Q: How does a small helical binder grip a surface that mixes lysines and arginines with exposed backbone and scattered nonpolar side chains? That is the problem posed by this site on large ribosomal subunit protein uL24.

The target sequence is: MAAKIKKGDRVVVLAGKDKGKQGAVTQVLVKANRVLVQGVNLVQRHTKATQADPQGGIKSKEAALHVSNVAIVDSKGKPTRVGFKIEGDKKVRFAKTTGEVING

The starting minibinder is: SLEELREEAREVMRQLKKIEKYLAREGSPEARRLLRELRAKIAAYERAMRAVTSEAEAQKLRVAMGEALDQLVERMGEEVVERILEQ

Predicted starting complex, target first:
Amino acid sequence: MAAKIKKGDRVVVLAGKDKGKQGAVTQVLVKANRVLVQGVNLVQRHTKATQADPQGGIKSKEAALHVSNVAIVDSKGKPTRVGFKIEGDKKVRFAKTTGEVING
Amino acid sequence: SLEELREEAREVMRQLKKIEKYLAREGSPEARRLLRELRAKIAAYERAMRAVTSEAEAQKLRVAMGEALDQLVERMGEEVVERILEQ
């Protein structure tokens, strides 16, 4: 499952509080099959005051989502499943909805 | 394909069962509560997996199971769950 989603892919959330939101994958947690998506699944963290941030306070940060809760977005903005095909001597991903290759 | 979606659901089930094993060893009152809830979900998901006959059903089930795992992460803590799943 994680091999179908790579850093840089645009994904849409399929369930939960962020259903329908889209964002770029910033990190893939391969062993846990989870991903970080920019702007998605924001949680609040309490931070201490420091010299670099003398006020501290509550800050938002992305928490990971399981890959089953996201789908890659095709060129038309729709969720798609990923297929694989050979182009030349390379195995490439393609969007099953459009047939278009997914770079990555 | 339906077979691919079934395998994806089984992979999520394997992850849920790793967490179940961890909770069964913990023994704390919170761990026992989570364990009871998780075992009920695993039983329901196993029944649903046996009954699935379409890609739509399989995808819906896979998404529900992934959401349950993310809810466990929220309750147990991301670092704890990641250690469990890396084993």
């Amino acid at each position: 499952m994680a091999a179908k989603i790579k850093k840089g892919d645009r994904v849409v959330v399929l369930a939960g509080k962020d259903k329908g939101k889209q964002g770029a994958v910033t990190q893939v947690l391969v062993k846990a099959n989870r991903v970080l998506v920019q702007g998605v699944n924001l949680v609040q963290r309490h931070t201490k005051a420091t010299q670099a941030d003398p006020q501290g306070g509550i800050k938002s940060k992305e928490a990971a989502l399981h890959v089953s809760n996201v789908a890659i977005v095709d060129s038309k903005g729709k969720p798609t499943r990923v297929g694989f095909k050979i182009e030349g001597d390379k195995k490439v991903r393609f969007a099953k909805t459009t047939g278009e290759v997914i770079n990555g | 394909s339906l077979e691919e979606l079934r395998e994806e659901a089984r992979e999520v089930m394997r992850q849920l069962k790793k967490i179940e094993k961890y909770l069964a060893r913990e023994g704390s009152p919170e761990a026992r509560r989570l364990l009871r809830e998780l075992r009920a979900k695993i039983a329901a998901y196993e029944r649903a997996m046996r009954a699935v006959t379409s890609e739509a059903e399989a995808q819906k089930l896979r998404v529900a199971m992934g959401e349950a795992l993310d809810q466990l992460v929220e309750r147990m803590g991301e670092e704890v769950v990641e250690r469990i799943l890396e084993q």

A: Polar groups give up water on binding, so they need suitable partners, and the two shapes must also fit. Every structure and every gain or loss of binding here is a computed prediction, unconfirmed by measurement. Each design is compared with its parent, the best design up to that point.

Q: Binder Val73, in helix 3, rests against target Arg34. Should V73L be considered a gain-of-binding mutation?

A: No, it is predicted to lose a great deal of binding. No reliable bound arrangement emerges, so its contacts are unknown. The longer leucine may crowd the space beside Arg34.

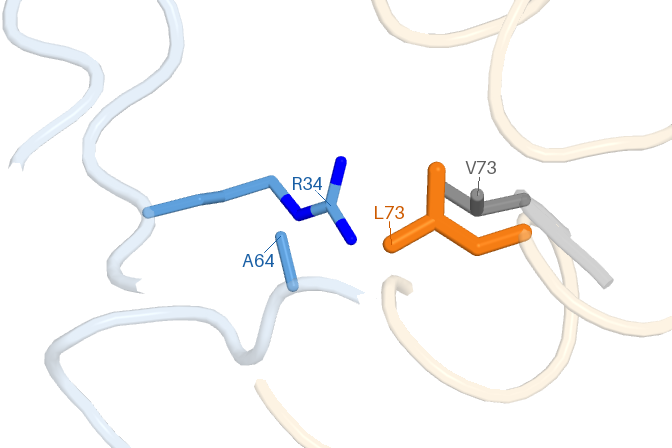
V73L is shown with target Arg34 and Ala64, with the old side chain gray, the new one orange and target residues blue. Each close-up shows one of several predicted models, with close polar atoms joined by dashes; the discussion ignores those that don't recur across predictions.

Q: Binder Arg62, also in helix 3, touches and hydrogen-bonds to target Ser68, close to the like charge of target Arg81. Is R62K an upgrade?

A: Yes, a predicted upgrade, and it becomes the parent. Lys62 still touches Ser68 and bonds to it through its own backbone, loses the bond to the serine's backbone, and gains contact with target Met1. The charge remains, so lysine's slimmer tip may simply fit better.

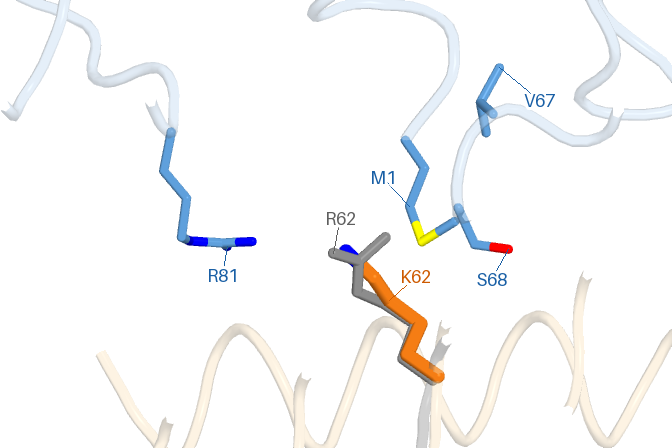
R62K is shown with target Met1, Ser68 and Arg81.

Q: Binder Asp70, in helix 3, forms a salt bridge with target Arg34, lies against Leu65 and His66, and hydrogen-bonds to Asn69 and the His66 backbone. How does D70W rate?

A: Very harmful, by prediction, and the binder cannot be placed with confidence. Tryptophan probably fails to replace the carboxylate's polar interactions while adding bulk to a close-fitting spot.

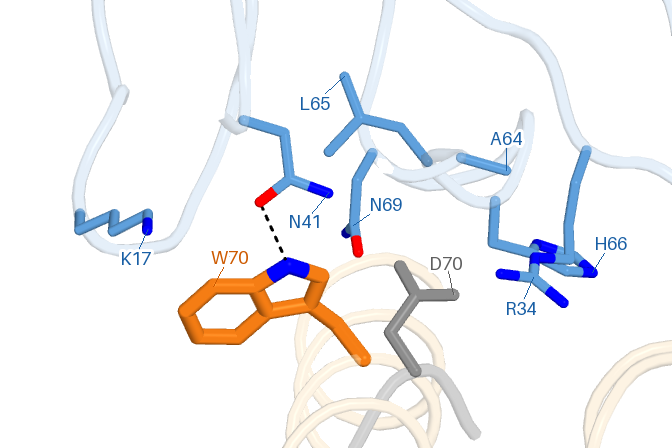
D70W is shown with target Arg34, Leu65, His66 and Asn69.

Q: In helix 1, binder Glu8 touches target Met1 and forms salt bridges with Lys4 and Arg81. Where does E8R stand relative to the parent?

A: Far behind in predicted binding, with no dependable model of the complex. Reversing the charge likely turns attraction to those basic residues into repulsion.

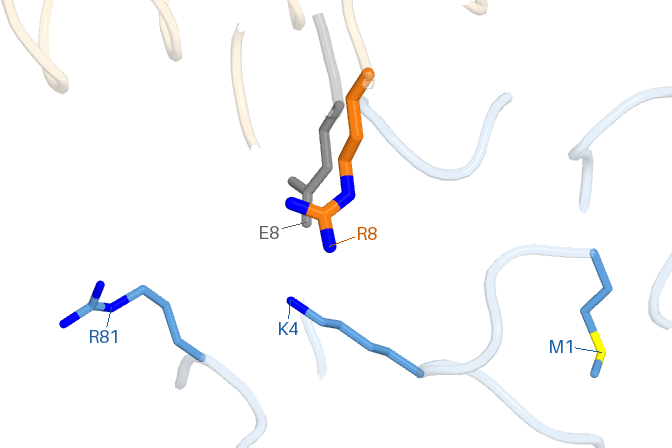
E8R is shown with target Met1, Lys4 and Arg81.

Q: V73E puts an acid where the binder's valine meets target Arg34. Would it compromise the hold?

A: Yes, the predicted hold is much weaker, and the binding geometry is uncertain. A nearby arginine does not guarantee a salt bridge. Glutamate, like leucine, may be too long for this position.

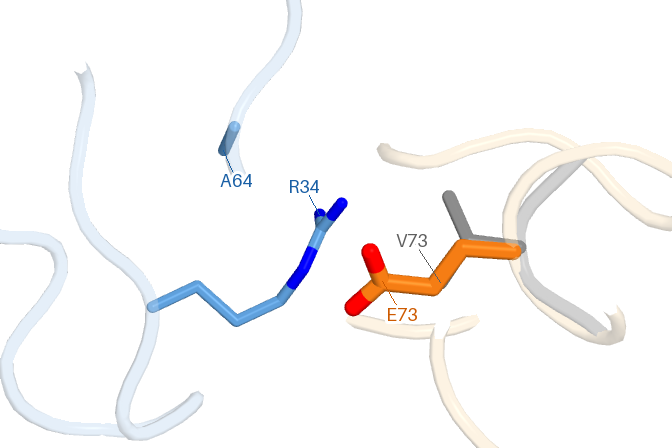
V73E is laid onto the parent's pose beside target Arg34 and Ala64.

Q: Binder Glu82, in helix 4, only grazes target Leu29 and Arg34. True or false: E82I binds less tightly than the parent.

A: True, it is predicted to bind far less tightly. Ile82 brushes target Leu29 and Ala32, and binder Glu78 loses its salt bridge to Arg34. Glu82 may help hold this helix near the arginine through its charge, despite having little direct contact.

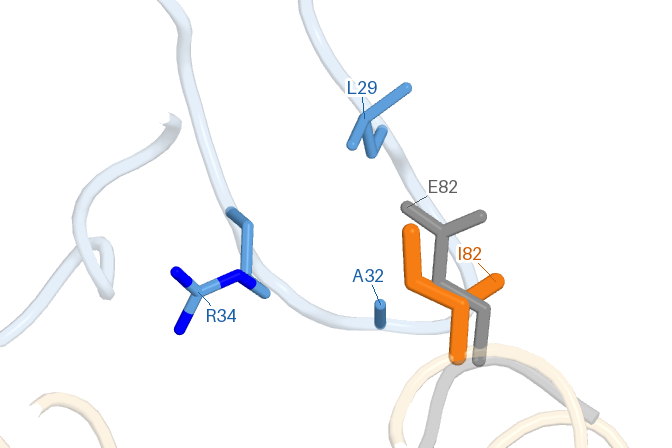
E82I is shown with target Leu29, Ala32 and Arg34.

Q: D70L replaces the binder aspartate that engages target Arg34, His66 and Asn69 with a similarly branched, nonpolar residue. Does it count as a gain of binding?

A: No, it loses binding in the prediction. Leu70 only skims target Ala15, Gly16, Leu65 and Asn69. Binder Glu8 parts from target Met1, binder Val73 from target Arg34, and binder Glu67 from the target Gly16 backbone. Together with D70W, this suggests that the carboxylate helps seat the whole interface.

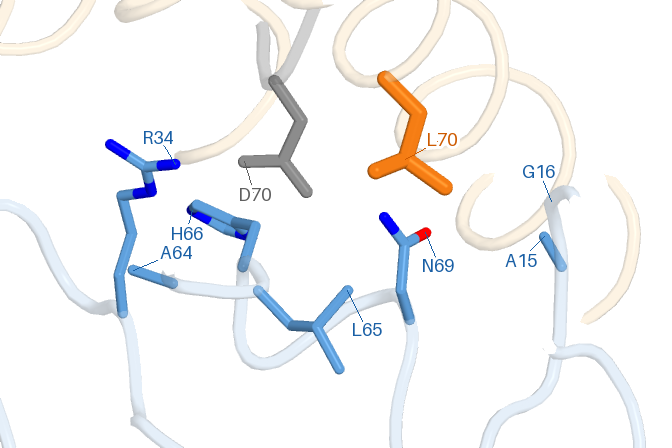
D70L is shown with target Ala15, Gly16, Arg34, Leu65, His66 and Asn69.

Q: E82Y places an aromatic ring where the binder's glutamate lightly meets target Leu29 and Arg34. Is that an upgrade?

A: No, a large predicted downgrade, without a trustworthy bound structure. Losing the negative charge may again matter, and the ring may be hard to accommodate.

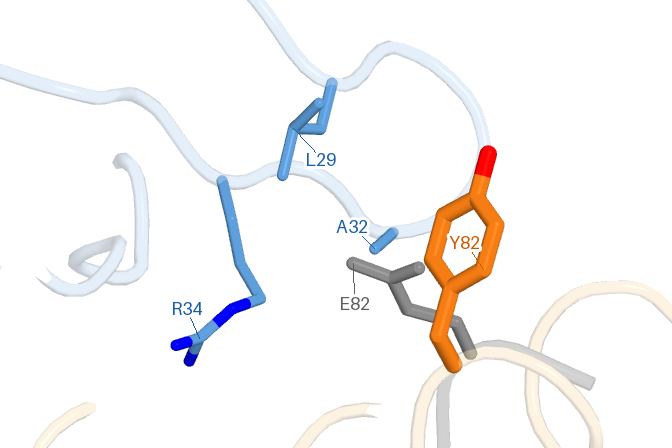
E82Y is shown with target Leu29, Ala32 and Arg34.

Q: Binder Gln15, in helix 1, hydrogen-bonds to target His66 and the Ala32 backbone. Rate Q15R for binding.

A: Harmful, the prediction says. Arg15 lies against target Ala32 and bonds to the backbones of Lys31 and Ala32, while binder Glu11 takes over bonding to His66. However, binder Glu8, Val12 and Leu85 lose their contacts with target Met1, His66 and Ala32, respectively. The long arginine seems to gain its bonds at the expense of packing elsewhere.

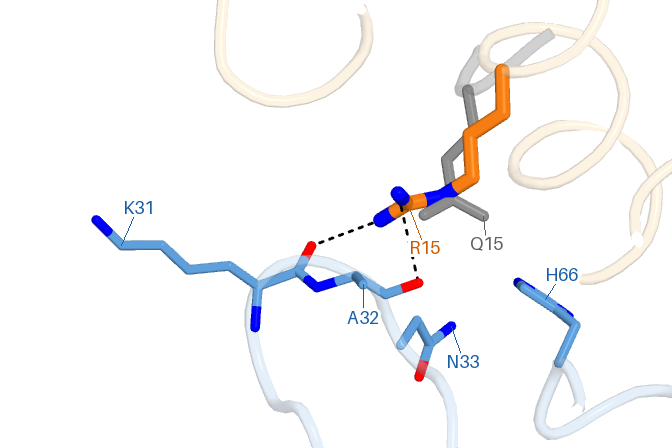
Q15R is shown with target Lys31, Ala32, Asn33 and His66.

Q: E82V puts a smaller side chain at the binder's glancing contact with target Leu29 and Arg34. Where does it stand?

A: Behind the parent in computed binding. Val82 keeps only a faint contact with Leu29, and binder Asp70 no longer nestles against target His66. Isoleucine, tyrosine and valine differ in size but all remove the acid, which points to charge. All are also less suited to a helix than glutamate.

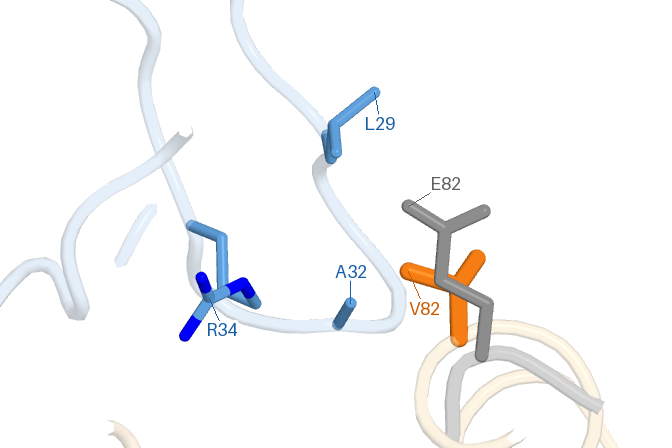
E82V is shown with target Leu29, Ala32 and Arg34.

Q: Binder Leu69, in helix 3, sits against target His66. Would L69I compromise the hold?

A: Unlikely; the hold is predicted to tighten, and L69I joins R62K in the parent. Ile69 meets the same histidine, so the contacts do not explain the gain. Its different branching may give a closer fit.

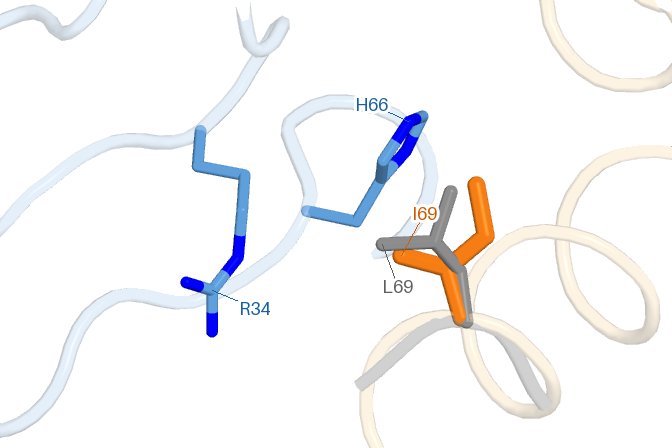
L69I is shown with target Arg34 and His66.

Q: Q15E makes an acid of the binder amide that bonds to target His66 and the Ala32 backbone. True or false: it binds less tightly.

A: False; predicted binding is roughly equal, and the parent keeps Gln15. Glu15 retains a bond to His66 and trades Ala32 for target Asn33, while binder Lys62 loses touch with target Met1. Unlike arginine, glutamate matches glutamine's size, which may allow an even exchange.

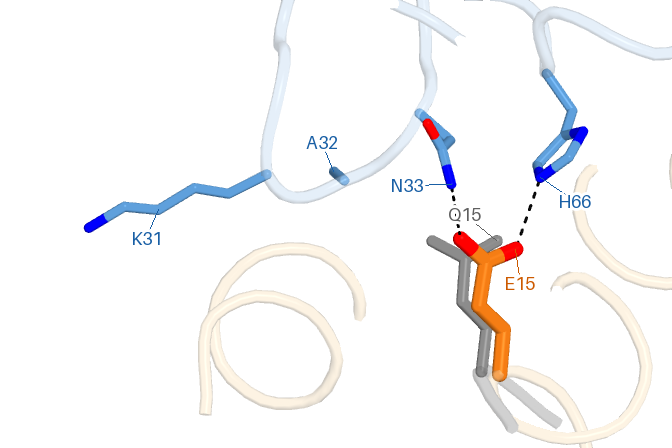
Q15E is shown with target Ala32, Asn33 and His66.

Q: Binder Gly66, in helix 3, makes only slight contact with target His66, Ser68 and Asn69. Should G66Y be considered a gain-of-binding mutation?

A: No, a heavy loss is predicted, and no convincing complex forms in the model. Glycine may let the helix approach the target so closely that a ring has no room.

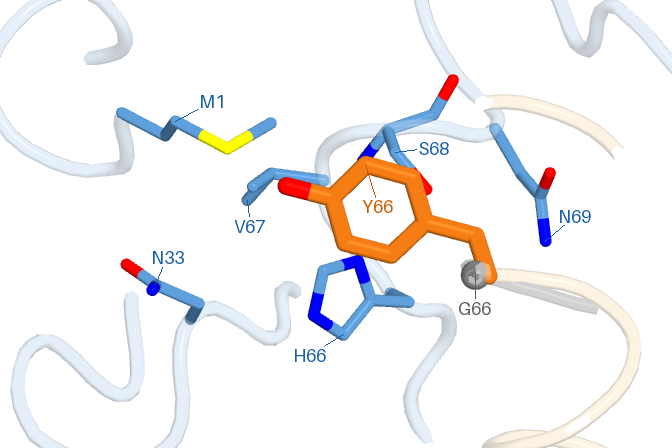
G66Y is laid onto the parent's pose near target His66, Ser68 and Asn69.

Q: G66E gives that same binder position, beside target His66, Ser68 and Asn69, a flexible acidic side chain. Is it an upgrade?

A: No, a steep predicted downgrade, again with the binder's placement unresolved. Similar results from such different chemistries suggest that the trouble is added volume.

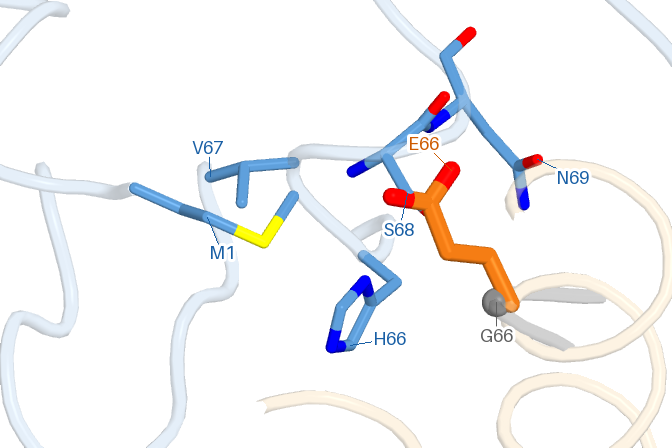
G66E is laid onto the parent's pose near target His66, Ser68 and Asn69.

Q: V73A trims the binder valine that leans on target Arg34. How does it rate?

A: Beneficial, by prediction, and it enters the parent alongside R62K and L69I. Ala73 hardly reaches Arg34. Binder Glu78 gains contact with target Ala63, while binder Asp70 loses its hydrogen bond to target Asn69. Given the leucine and glutamate results, less bulk here probably lets the neighboring residues settle against the target.

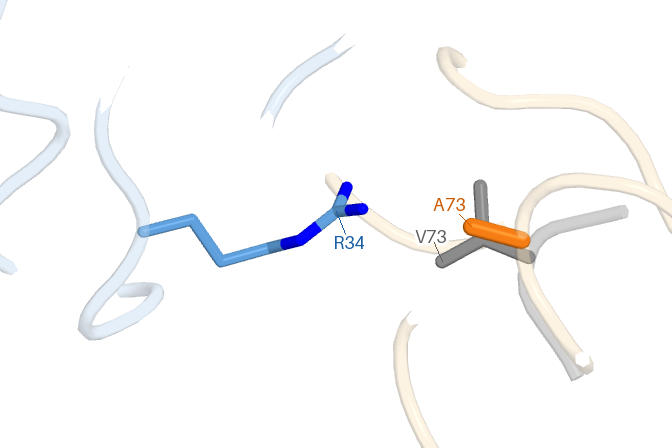
V73A is shown with target Arg34.

Q: Binder Glu67, in helix 3, touches target Ala15 and hydrogen-bonds to the Gly16 backbone. Where does E67Q stand?

A: Level with the parent in predicted binding, so it is not kept. Gln67 stays against Ala15 but loses the Gly16 bond. The backbone of binder Lys62 gains a bond to target Ser68 that the current parent lacks, while binder Val63 leaves target Leu14. These changes may cancel out.

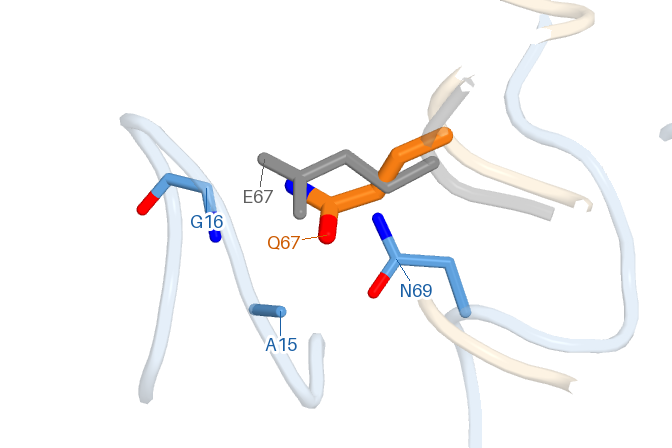
E67Q is shown with target Ala15, Gly16 and Asn69.

Q: Binder Lys62 contacts target Met1 and Ser68, near the positive Arg81. Would K62L compromise the hold?

A: Unlikely; the predicted hold stays about the same, and the parent retains lysine. Leu62 keeps the Ser68 contact but not the one with Met1. Relief from charge repulsion may offset that loss.

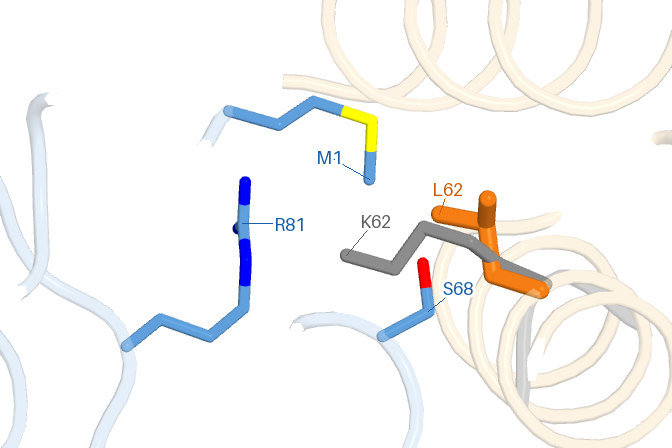
K62L is shown with target Met1, Ser68 and Arg81.

Q: Binder Glu11, in helix 1, touches target Met1 and hydrogen-bonds to Asn33. True or false: E11L binds less tightly than the parent.

A: False; computed binding is roughly equal, and the mutation is not carried forward. Leu11 keeps the Met1 contact without the Asn33 bond, suggesting that this bond adds little or that nonpolar contact makes up for it.

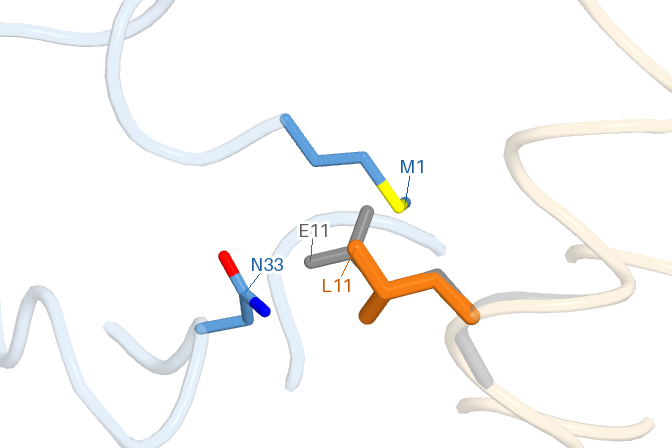
E11L is shown with target Met1 and Asn33.

Q: Which design comes out best overall?

A: The one carrying R62K, L69I and V73A. It is predicted to bind far better than the starting design, and its interface is modelled with confidence.

Its sequence is: SLEELREEAREVMRQLKKIEKYLAREGSPEARRLLRELRAKIAAYERAMRAVTSEAEAQKLKVAMGEAIDQLAERMGEEVVERILEQ

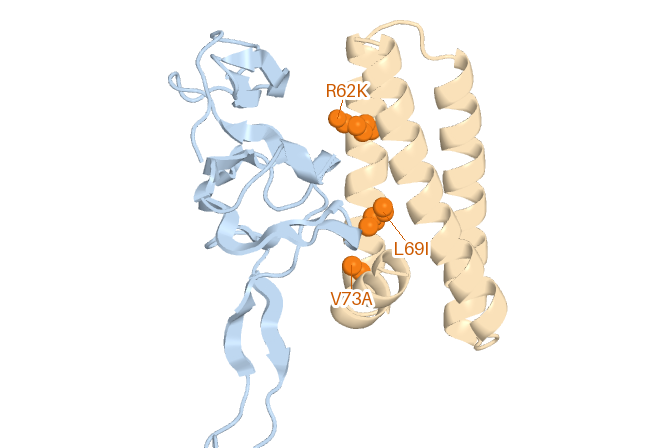
The final complex is shown with the target pale blue, the binder pale orange and the side chains changed by R62K, L69I and V73A as orange spheres.

Q: What does this target want from a binder?

A: The predictions favor acids facing its basic residues: binder Glu8 toward target Lys4 and Arg81, and binder Asp70 toward target Arg34, with Glu82 apparently supporting from nearby. Binder Glu4 and Glu78 also form modelled salt bridges, though no mutation tests them directly.

Along binder helix 3, they favor glycine at 66, alanine at 73 and isoleucine at 69, the last against target His66. Binder position 62 does better with lysine than arginine, and leucine serves about as well as lysine. There is also latitude on the binder for glutamine or glutamate at 15 and 67, and for glutamate or leucine at 11.

The predictions argue against arginine at binder positions 8 and 15, hydrophobic replacements for the acids at 70 and 82, and added bulk at 66 or 73. At this site, a residue that makes little contact is not necessarily free to change.